Nanobody substitutions against a Bacteroidales virulence protein

Target, a virulence protein from Bacteroidales: MDRGIITISDTGTVFMPAISVWMTQPEIADLFGVYCSDIRKAIRSIYKAHEADEQETMRCISNDDRTSMDVYSLEMVINIAFRLRSRESLYFRQHLMRVLHPDNKNTDCLLLYMTGYKERMLFS

Starting nanobody, numbered sequentially along the chain: QVQLQESGGGLVQAGGSLRLSCTTSGFTGFILILSWFRQAPGEEREFVGAILLINGGTDYADSVKGRFTISRDNAKNTFYLQMNSLKTEDTAVYYCAAMGLRLSLSGQLLRIDYWGQGTQVTVSS

Here is the predicted structure of the unmutated complex.
Amino acid sequence: MDRGIITISDTGTVFMPAISVWMTQPEIADLFGVYCSDIRKAIRSIYKAHEADEQETMRCISNDDRTSMDVYSLEMVINIAFRLRSRESLYFRQHLMRVLHPDNKNTDCLLLYMTGYKERMLFS
Amino acid sequence: QVQLQESGGGLVQAGGSLRLSCTTSGFTGFILILSWFRQAPGEEREFVGAILLINGGTDYADSVKGRFTISRDNAKNTFYLQMNSLKTEDTAVYYCAAMGLRLSLSGQLLRIDYWGQGTQVTVSS
């Protein structure tokens, strides 16, 4: 089964795949420039806090060689990005904010945009 | 299908309080922001406040900061706008909105918005 994989260029450009996103922990770690242990910790925290539904956001798929791997949906990749402080996670969050608030000249939209940014991907 | 419905509007005296509710259904995990907007007669719709679903972070327009509070029920189907110290200039139709993301067939991440029908708030002097 083909899986959509997100990547970020050296200049911070986010490339979204044309097919459904399903990414492994190592692939998400590569995306955000962090260790797999950082991703595992974020995932556990998200599920423990009930911030995502495991049945909707994770699948177990089989590899060619009898092993299996867990893959995570776009919703989960987005959640993980908000728990990280890497340069790549910042680029990804900025991409999301540009999509949500594309024109910062609008006063009402500017407040919403600035607020999402000021709540800082920094909490805790 | 994503649906939003406001309730709790009405007539209130200046200086009073009112609590609006927004009941939501059909949400996917791609809905990231819940917002309140308002529109007075003859004016453009203006931002009131928002809550980010991932972490509960909130923000407010300067005109309502300190007087209005957004909160969310532990049951995730309802969020609220608590309006205190109401002024006549707060008179408007109040809308809840859900702002989210979708992935286009060409792989672009696009914004999608959902709006309720609105609820009238009238503040008398």

All structures and effects on binding are computed estimates, and none has been measured.

1. The first mutant changes binder Thr58 to Leu, and the predicted verdict is neutral for binding. This CDR2 position makes no consistent contact with the target as either threonine or leucine, so the added hydrophobic surface appears to have no partner. The pose shifts and binder Phe30 picks up packing against target Glu75, without a clear benefit. The starting design remains the parent, the best design so far and the one from which the next mutant is made.

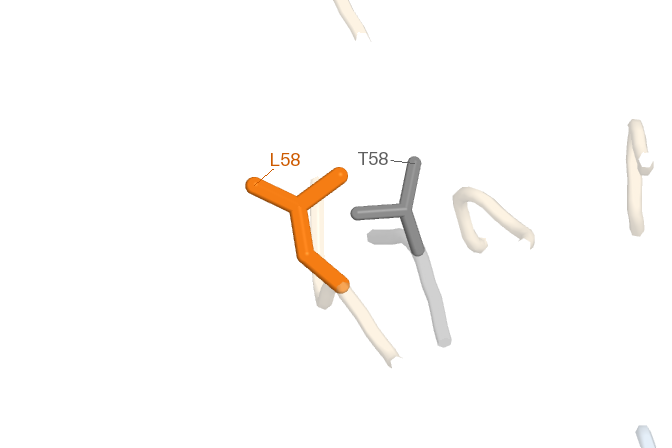
Binder Thr58 to Leu, with the old side chain in gray and the new one in orange; target residues, blue in these close-ups, are too distant to appear here. Each close-up shows one of several predicted models, with close polar atoms joined by dashes; the text counts only contacts that most of the models share.

2. With binder Arg111 to Glu, predicted binding is weakened relative to the parent. The CDR3 arginine lies against target Val99 and Leu100 and forms a hydrogen bond with the Leu100 backbone, whereas the mutant cannot be placed reliably on the target. Glutamate is shorter, oppositely charged and unable to donate a hydrogen bond to a backbone carbonyl, and any of these differences could contribute. Arg111 stays.

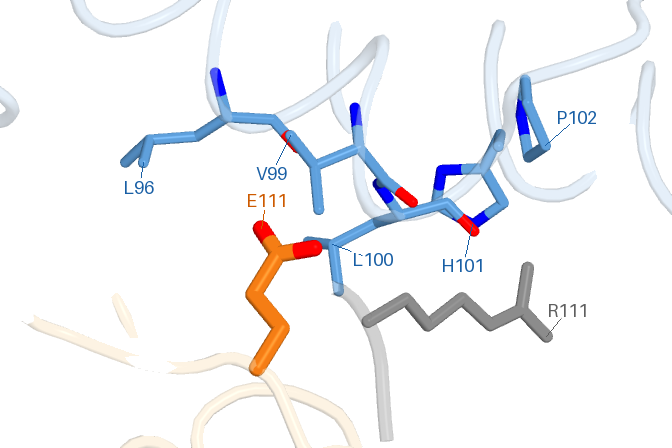
Binder Arg111 to Glu, with the mutant overlaid on the parent's pose beside target Leu96, Val99, Leu100, His101 and Pro102.

3. Gly107 to Ile in the binder is predicted to weaken binding to the target. This CDR3 glycine just grazes the target loop formed by Met16, Pro17 and Ala18. With isoleucine there is no trustworthy pose from which to read new contacts. A branched side chain may crowd the target loop or restrict a backbone shape that glycine allows. The substitution is dropped.

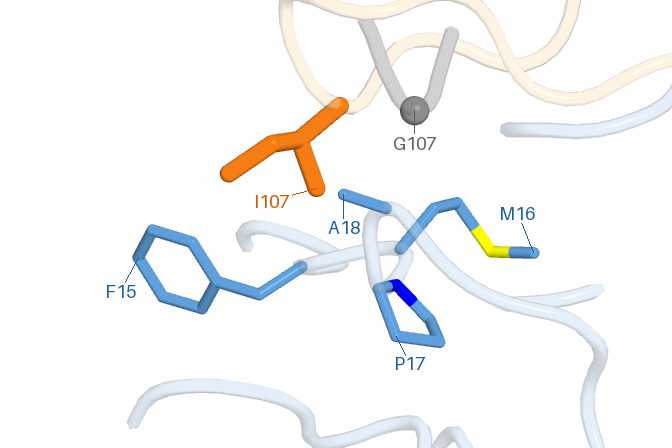
Binder Gly107 to Ile, shown with target Phe15, Met16, Pro17 and Ala18.

4. The change is binder Arg111 to Trp, and the computed verdict is destabilizing for binding. The parent's packing on target Val99 and Leu100 and its backbone hydrogen bond give way to an uncertain placement of the nanobody. Tryptophan offers ample nonpolar surface, but its rigid ring probably cannot follow the path of a slender, flexible arginine. The parent is unchanged.

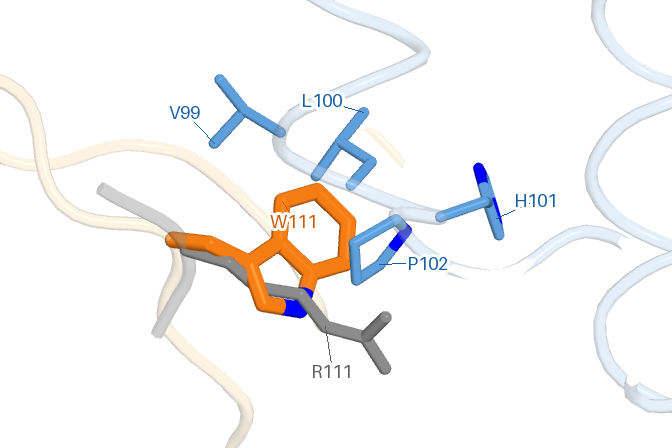
Binder Arg111 to Trp, with the mutant superimposed on the parent's pose near target Val99, Leu100, His101 and Pro102.

5. With binder Phe30 to Ile, predicted binding is greatly improved relative to the parent. In CDR1, phenylalanine rests on target Leu74 alone, while isoleucine lies against Leu74, Glu75 and Ile78. These residues occupy neighboring turns of a helix, and a compact, branched side chain plausibly nestles between them more closely than a flat ring can. Even the charged target Glu75 has methylene groups that can support such packing. This mutant becomes the parent.

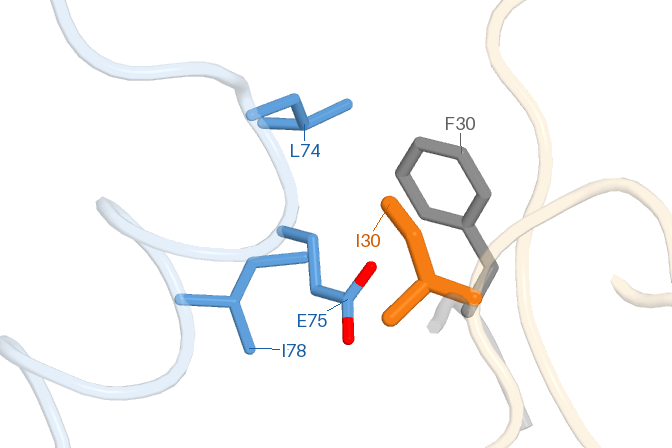
Binder Phe30 to Ile, beside target Leu74, Glu75 and Ile78.

6. Leu109 to Lys in the binder is expected to weaken binding severely. The CDR3 leucine bridges target Met16, in a loop, and Val99, in a helix, and the lysine mutant has no dependable pose. Both partners are nonpolar, so the likely problem is that a charged amine must shed water there and receives little in return. Leu109 is kept.

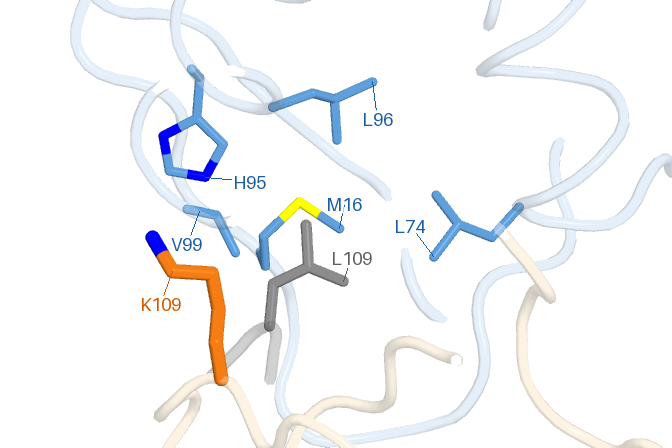
Binder Leu109 to Lys, shown with target Met16, Leu74, His95, Leu96 and Val99.

7. The change is binder Met99 to Arg, and the predicted verdict is stabilizing for binding. Methionine at this CDR3 position has no persistent target contact, but arginine lies against target Leu100 and hydrogen-bonds to its backbone. Elsewhere, binder Leu32 gains packing on target Leu100, binder Phe47 loses its contact with target Leu110, and binder Arg111 gives up its own bond to the Leu100 backbone. The new arginine thus seems to take over that bond, perhaps from a better angle, while adding packing. Arg99 joins Ile30 in the new parent.

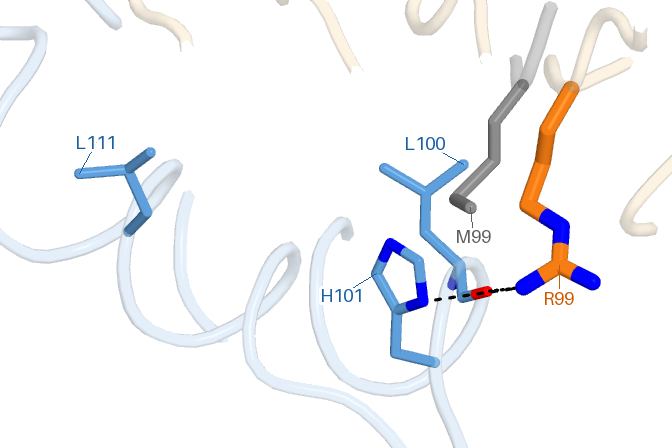
Binder Met99 to Arg, near target Leu100, His101 and Leu111.

8. With binder Gly107 to Glu, modelled binding is weakened relative to the parent. Where glycine only brushes target Met16, Pro17 and Ala18, glutamate settles against Pro17 and Ala18. Neither offers a complementary charge, and the added contact may not repay the cost of shielding a carboxylate from water or losing glycine's flexibility. Gly107 stays.

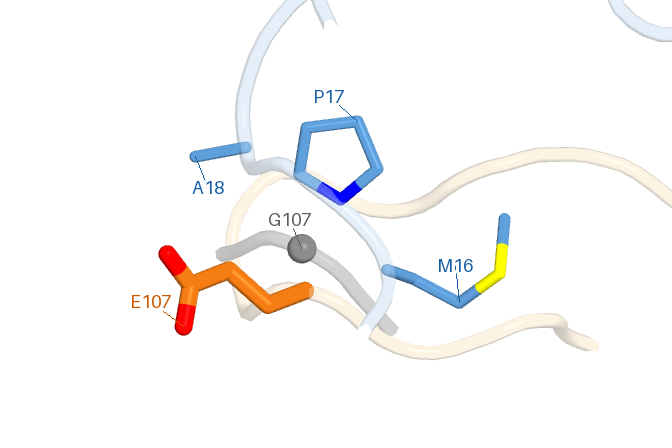
Binder Gly107 to Glu, beside target Met16, Pro17 and Ala18.

9. Ile30 to Tyr in the binder sharply weakens predicted binding. In the current parent, isoleucine contacts target Leu74 and Glu75. Tyrosine instead lies on Glu75 and Ile78 and hydrogen-bonds to target Asn79, and the pose shifts. The new bond apparently does not compensate for leaving Leu74 and accommodating a large ring against the helix. Ile30 is retained.

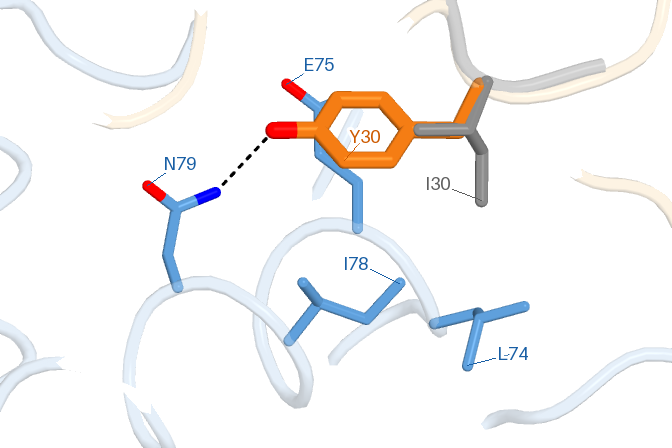
Binder Ile30 to Tyr, shown with target Leu74, Glu75, Ile78 and Asn79.

10. The change is binder Arg111 to Asn, and the computed verdict is strongly destabilizing for binding. Arginine rests on target Leu100 in this parent, while asparagine touches target Val99 instead. Because Arg111 no longer makes the backbone hydrogen bond, losing that bond cannot be the cause. Its length or positive charge may matter, but the small change in contacts does not explain so large an effect. The mutant is set aside.

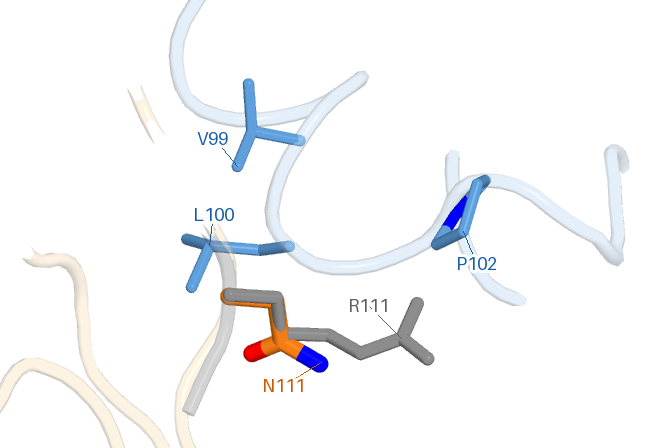
Binder Arg111 to Asn, near target Val99, Leu100 and Pro102.

11. With binder Ile30 to His, predicted binding is much weaker than the parent's. Packing against target Leu74 and Glu75 dwindles to a glancing contact with Glu75. Histidine is flat and fairly polar, and it joins phenylalanine and tyrosine in faring far worse than isoleucine here. Together they suggest that this helix face prefers an aliphatic side chain to a ring. Ile30 remains.

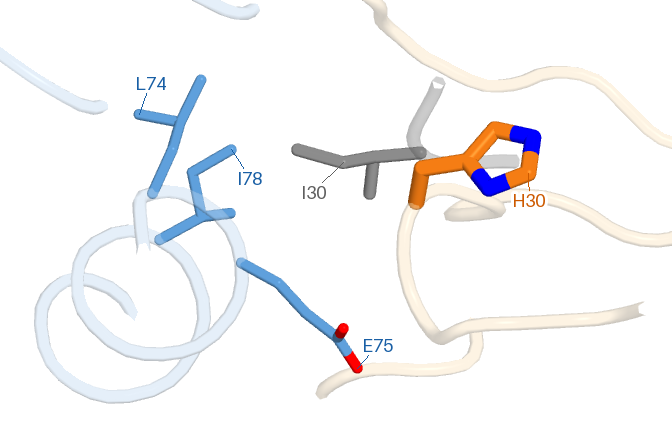
Binder Ile30 to His, beside target Leu74, Glu75 and Ile78.

12. Gly107 to His in the binder is predicted to weaken binding greatly. Histidine replaces glycine's light touch on the target loop with packing on Pro17 and Ala18 and a hydrogen bond to the Ala18 backbone. However, the pose shifts and binder Leu101 loses its contact with target Leu96. Making room for a side chain here may therefore disturb packing elsewhere in CDR3. The parent keeps its glycine.

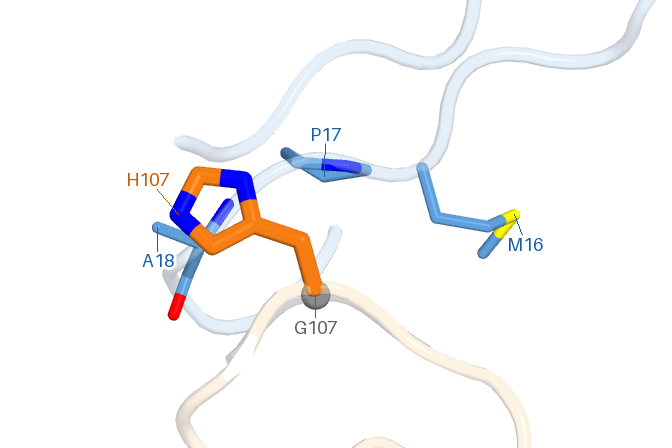
Binder Gly107 to His, shown with target Met16, Pro17 and Ala18.

13. The change is binder Leu101 to Ile, and the predicted verdict is neutral for binding. This CDR3 leucine sits against target Leu96, Val99 and Leu100. Isoleucine keeps Leu96 and Leu100 but trades Val99 for target Ile78, while binder Leu32 gains contact with Leu96. The isomers seem to offer roughly equivalent ways of covering the same nonpolar patch, and the parent stays as it is.

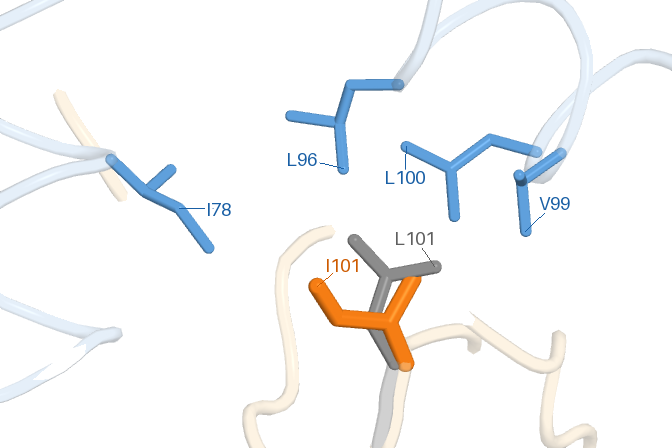
Binder Leu101 to Ile, among target Ile78, Leu96, Val99 and Leu100.

14. With binder Leu101 to Val, computed binding is improved relative to the parent. Valine holds on to target Leu96 and Leu100 and lets go of Val99, the pose shifts, and binder Leu32 gains packing on Leu96. Isoleucine brings the same Leu32 contact without a gain, so that contact alone is unlikely to be the reason. The smaller valine may let the surfaces settle together more comfortably. Val101 is carried forward with Ile30 and Arg99.

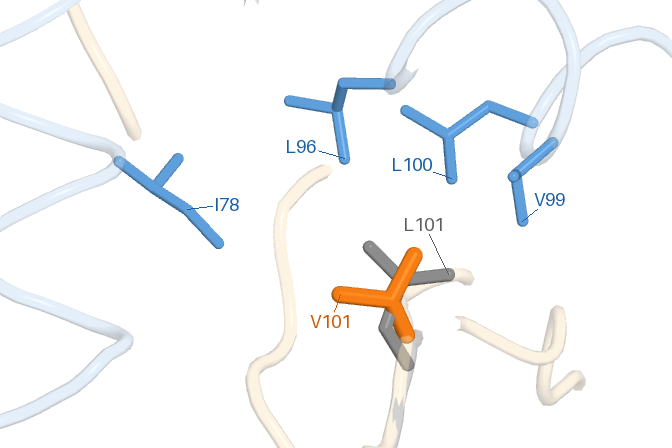
Binder Leu101 to Val, among target Ile78, Leu96, Val99 and Leu100.

15. Gly100 to Val in the binder is expected to weaken binding sharply. The glycine lightly touches target Leu100, and valine makes no lasting target contact, so direct contacts explain little. This CDR3 position lies between binder Arg99 and Val101, and a branched residue may disfavor the backbone conformation that presents those neighbors to the target. Gly100 is kept.

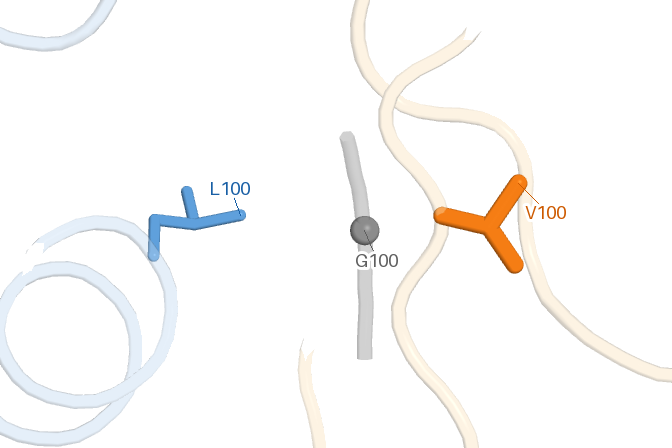
Binder Gly100 to Val, beside target Leu100.

16. The change is binder Val101 to Met, and the modelled verdict is strongly destabilizing for binding. Methionine keeps valine's contacts with target Leu96 and Leu100 and adds Val99, but binder Leu32 loses its packing on Leu96. The longer chain may crowd the site and costs more flexibility to hold in place. Leucine at this position reaches the same target residues, which suggests that shape matters beyond which partners are touched. Val101 stays.

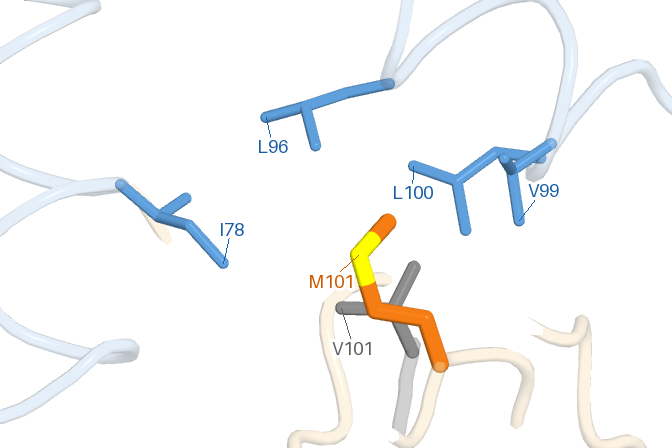
Binder Val101 to Met, among target Ile78, Leu96, Val99 and Leu100.

17. With binder Arg111 to Glu, now made in the current parent, predicted binding is weakened. Here arginine lies on target Val99 and Leu100. The mutant adopts a different pose, in which glutamate packs against target Leu100 and Tyr113 and hydrogen-bonds to target His101 and Tyr113. Those bonds belong to another arrangement of the complex, so they cannot be read as additions to the parent's interface. As with the other replacements here, losing a long, positively charged side chain may be the cost. Arg111 is retained.

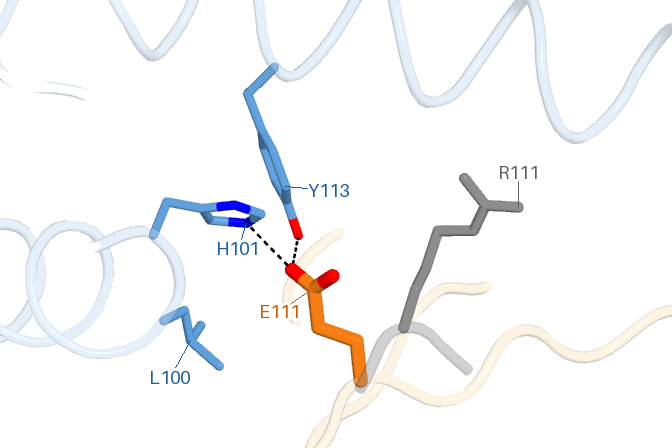
Binder Arg111 to Glu, with the parent overlaid on the mutant's pose near target Leu100, His101 and Tyr113.

The best design overall is mutant 14, which carries Phe30 to Ile, Met99 to Arg and Leu101 to Val. It is predicted to bind far better than the starting nanobody, and its interface is modelled with confidence.

Final nanobody: QVQLQESGGGLVQAGGSLRLSCTTSGFTGIILILSWFRQAPGEEREFVGAILLINGGTDYADSVKGRFTISRDNAKNTFYLQMNSLKTEDTAVYYCAARGVRLSLSGQLLRIDYWGQGTQVTVSS

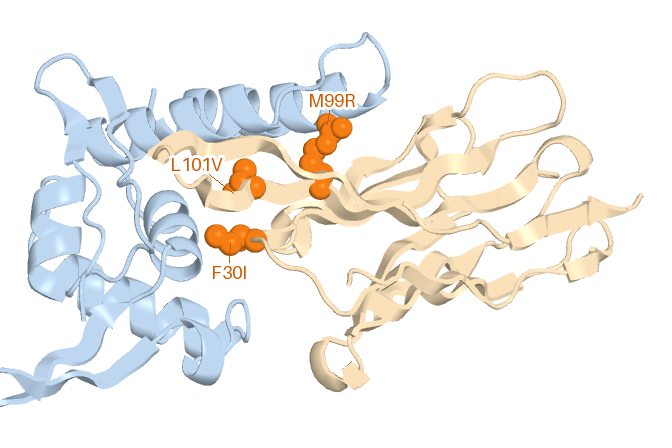
The whole final complex, with the target in pale blue, the binder in pale orange and the substituted side chains Ile30, Arg99 and Val101 as orange spheres.

The predictions favor a binder that covers this target's nonpolar helical surface with compact aliphatic side chains. Binder position 30 does best with isoleucine, against target Leu74, Glu75 and Ile78. Binder position 101 does best with valine, which shares target Leu96 and Leu100 with binder Leu32. Leucine is favored over lysine at binder position 109, between target Met16 and Val99. The interface also includes binder Leu103 on target Met16, binder Ile54 on target Asn79 and Phe82, and the binder's framework Phe47 on target Thr107, though no mutant tests these positions or Leu32.

Around target Leu100, the predictions favor arginine at binder positions 99 and 111. Arg99 supplies packing and a hydrogen bond to the target backbone, while Arg111 lies along target Val99 and Leu100 and outperforms glutamate, tryptophan and asparagine. Glycine is preferred at binder positions 100 and 107, although it contributes little contact. The models argue against rings at position 30, methionine at 101, lysine at 109 and bulky replacements for either glycine. An extra contact or hydrogen bond is not enough reason to keep a substitution, since several mutants gain one and are still predicted to bind more weakly.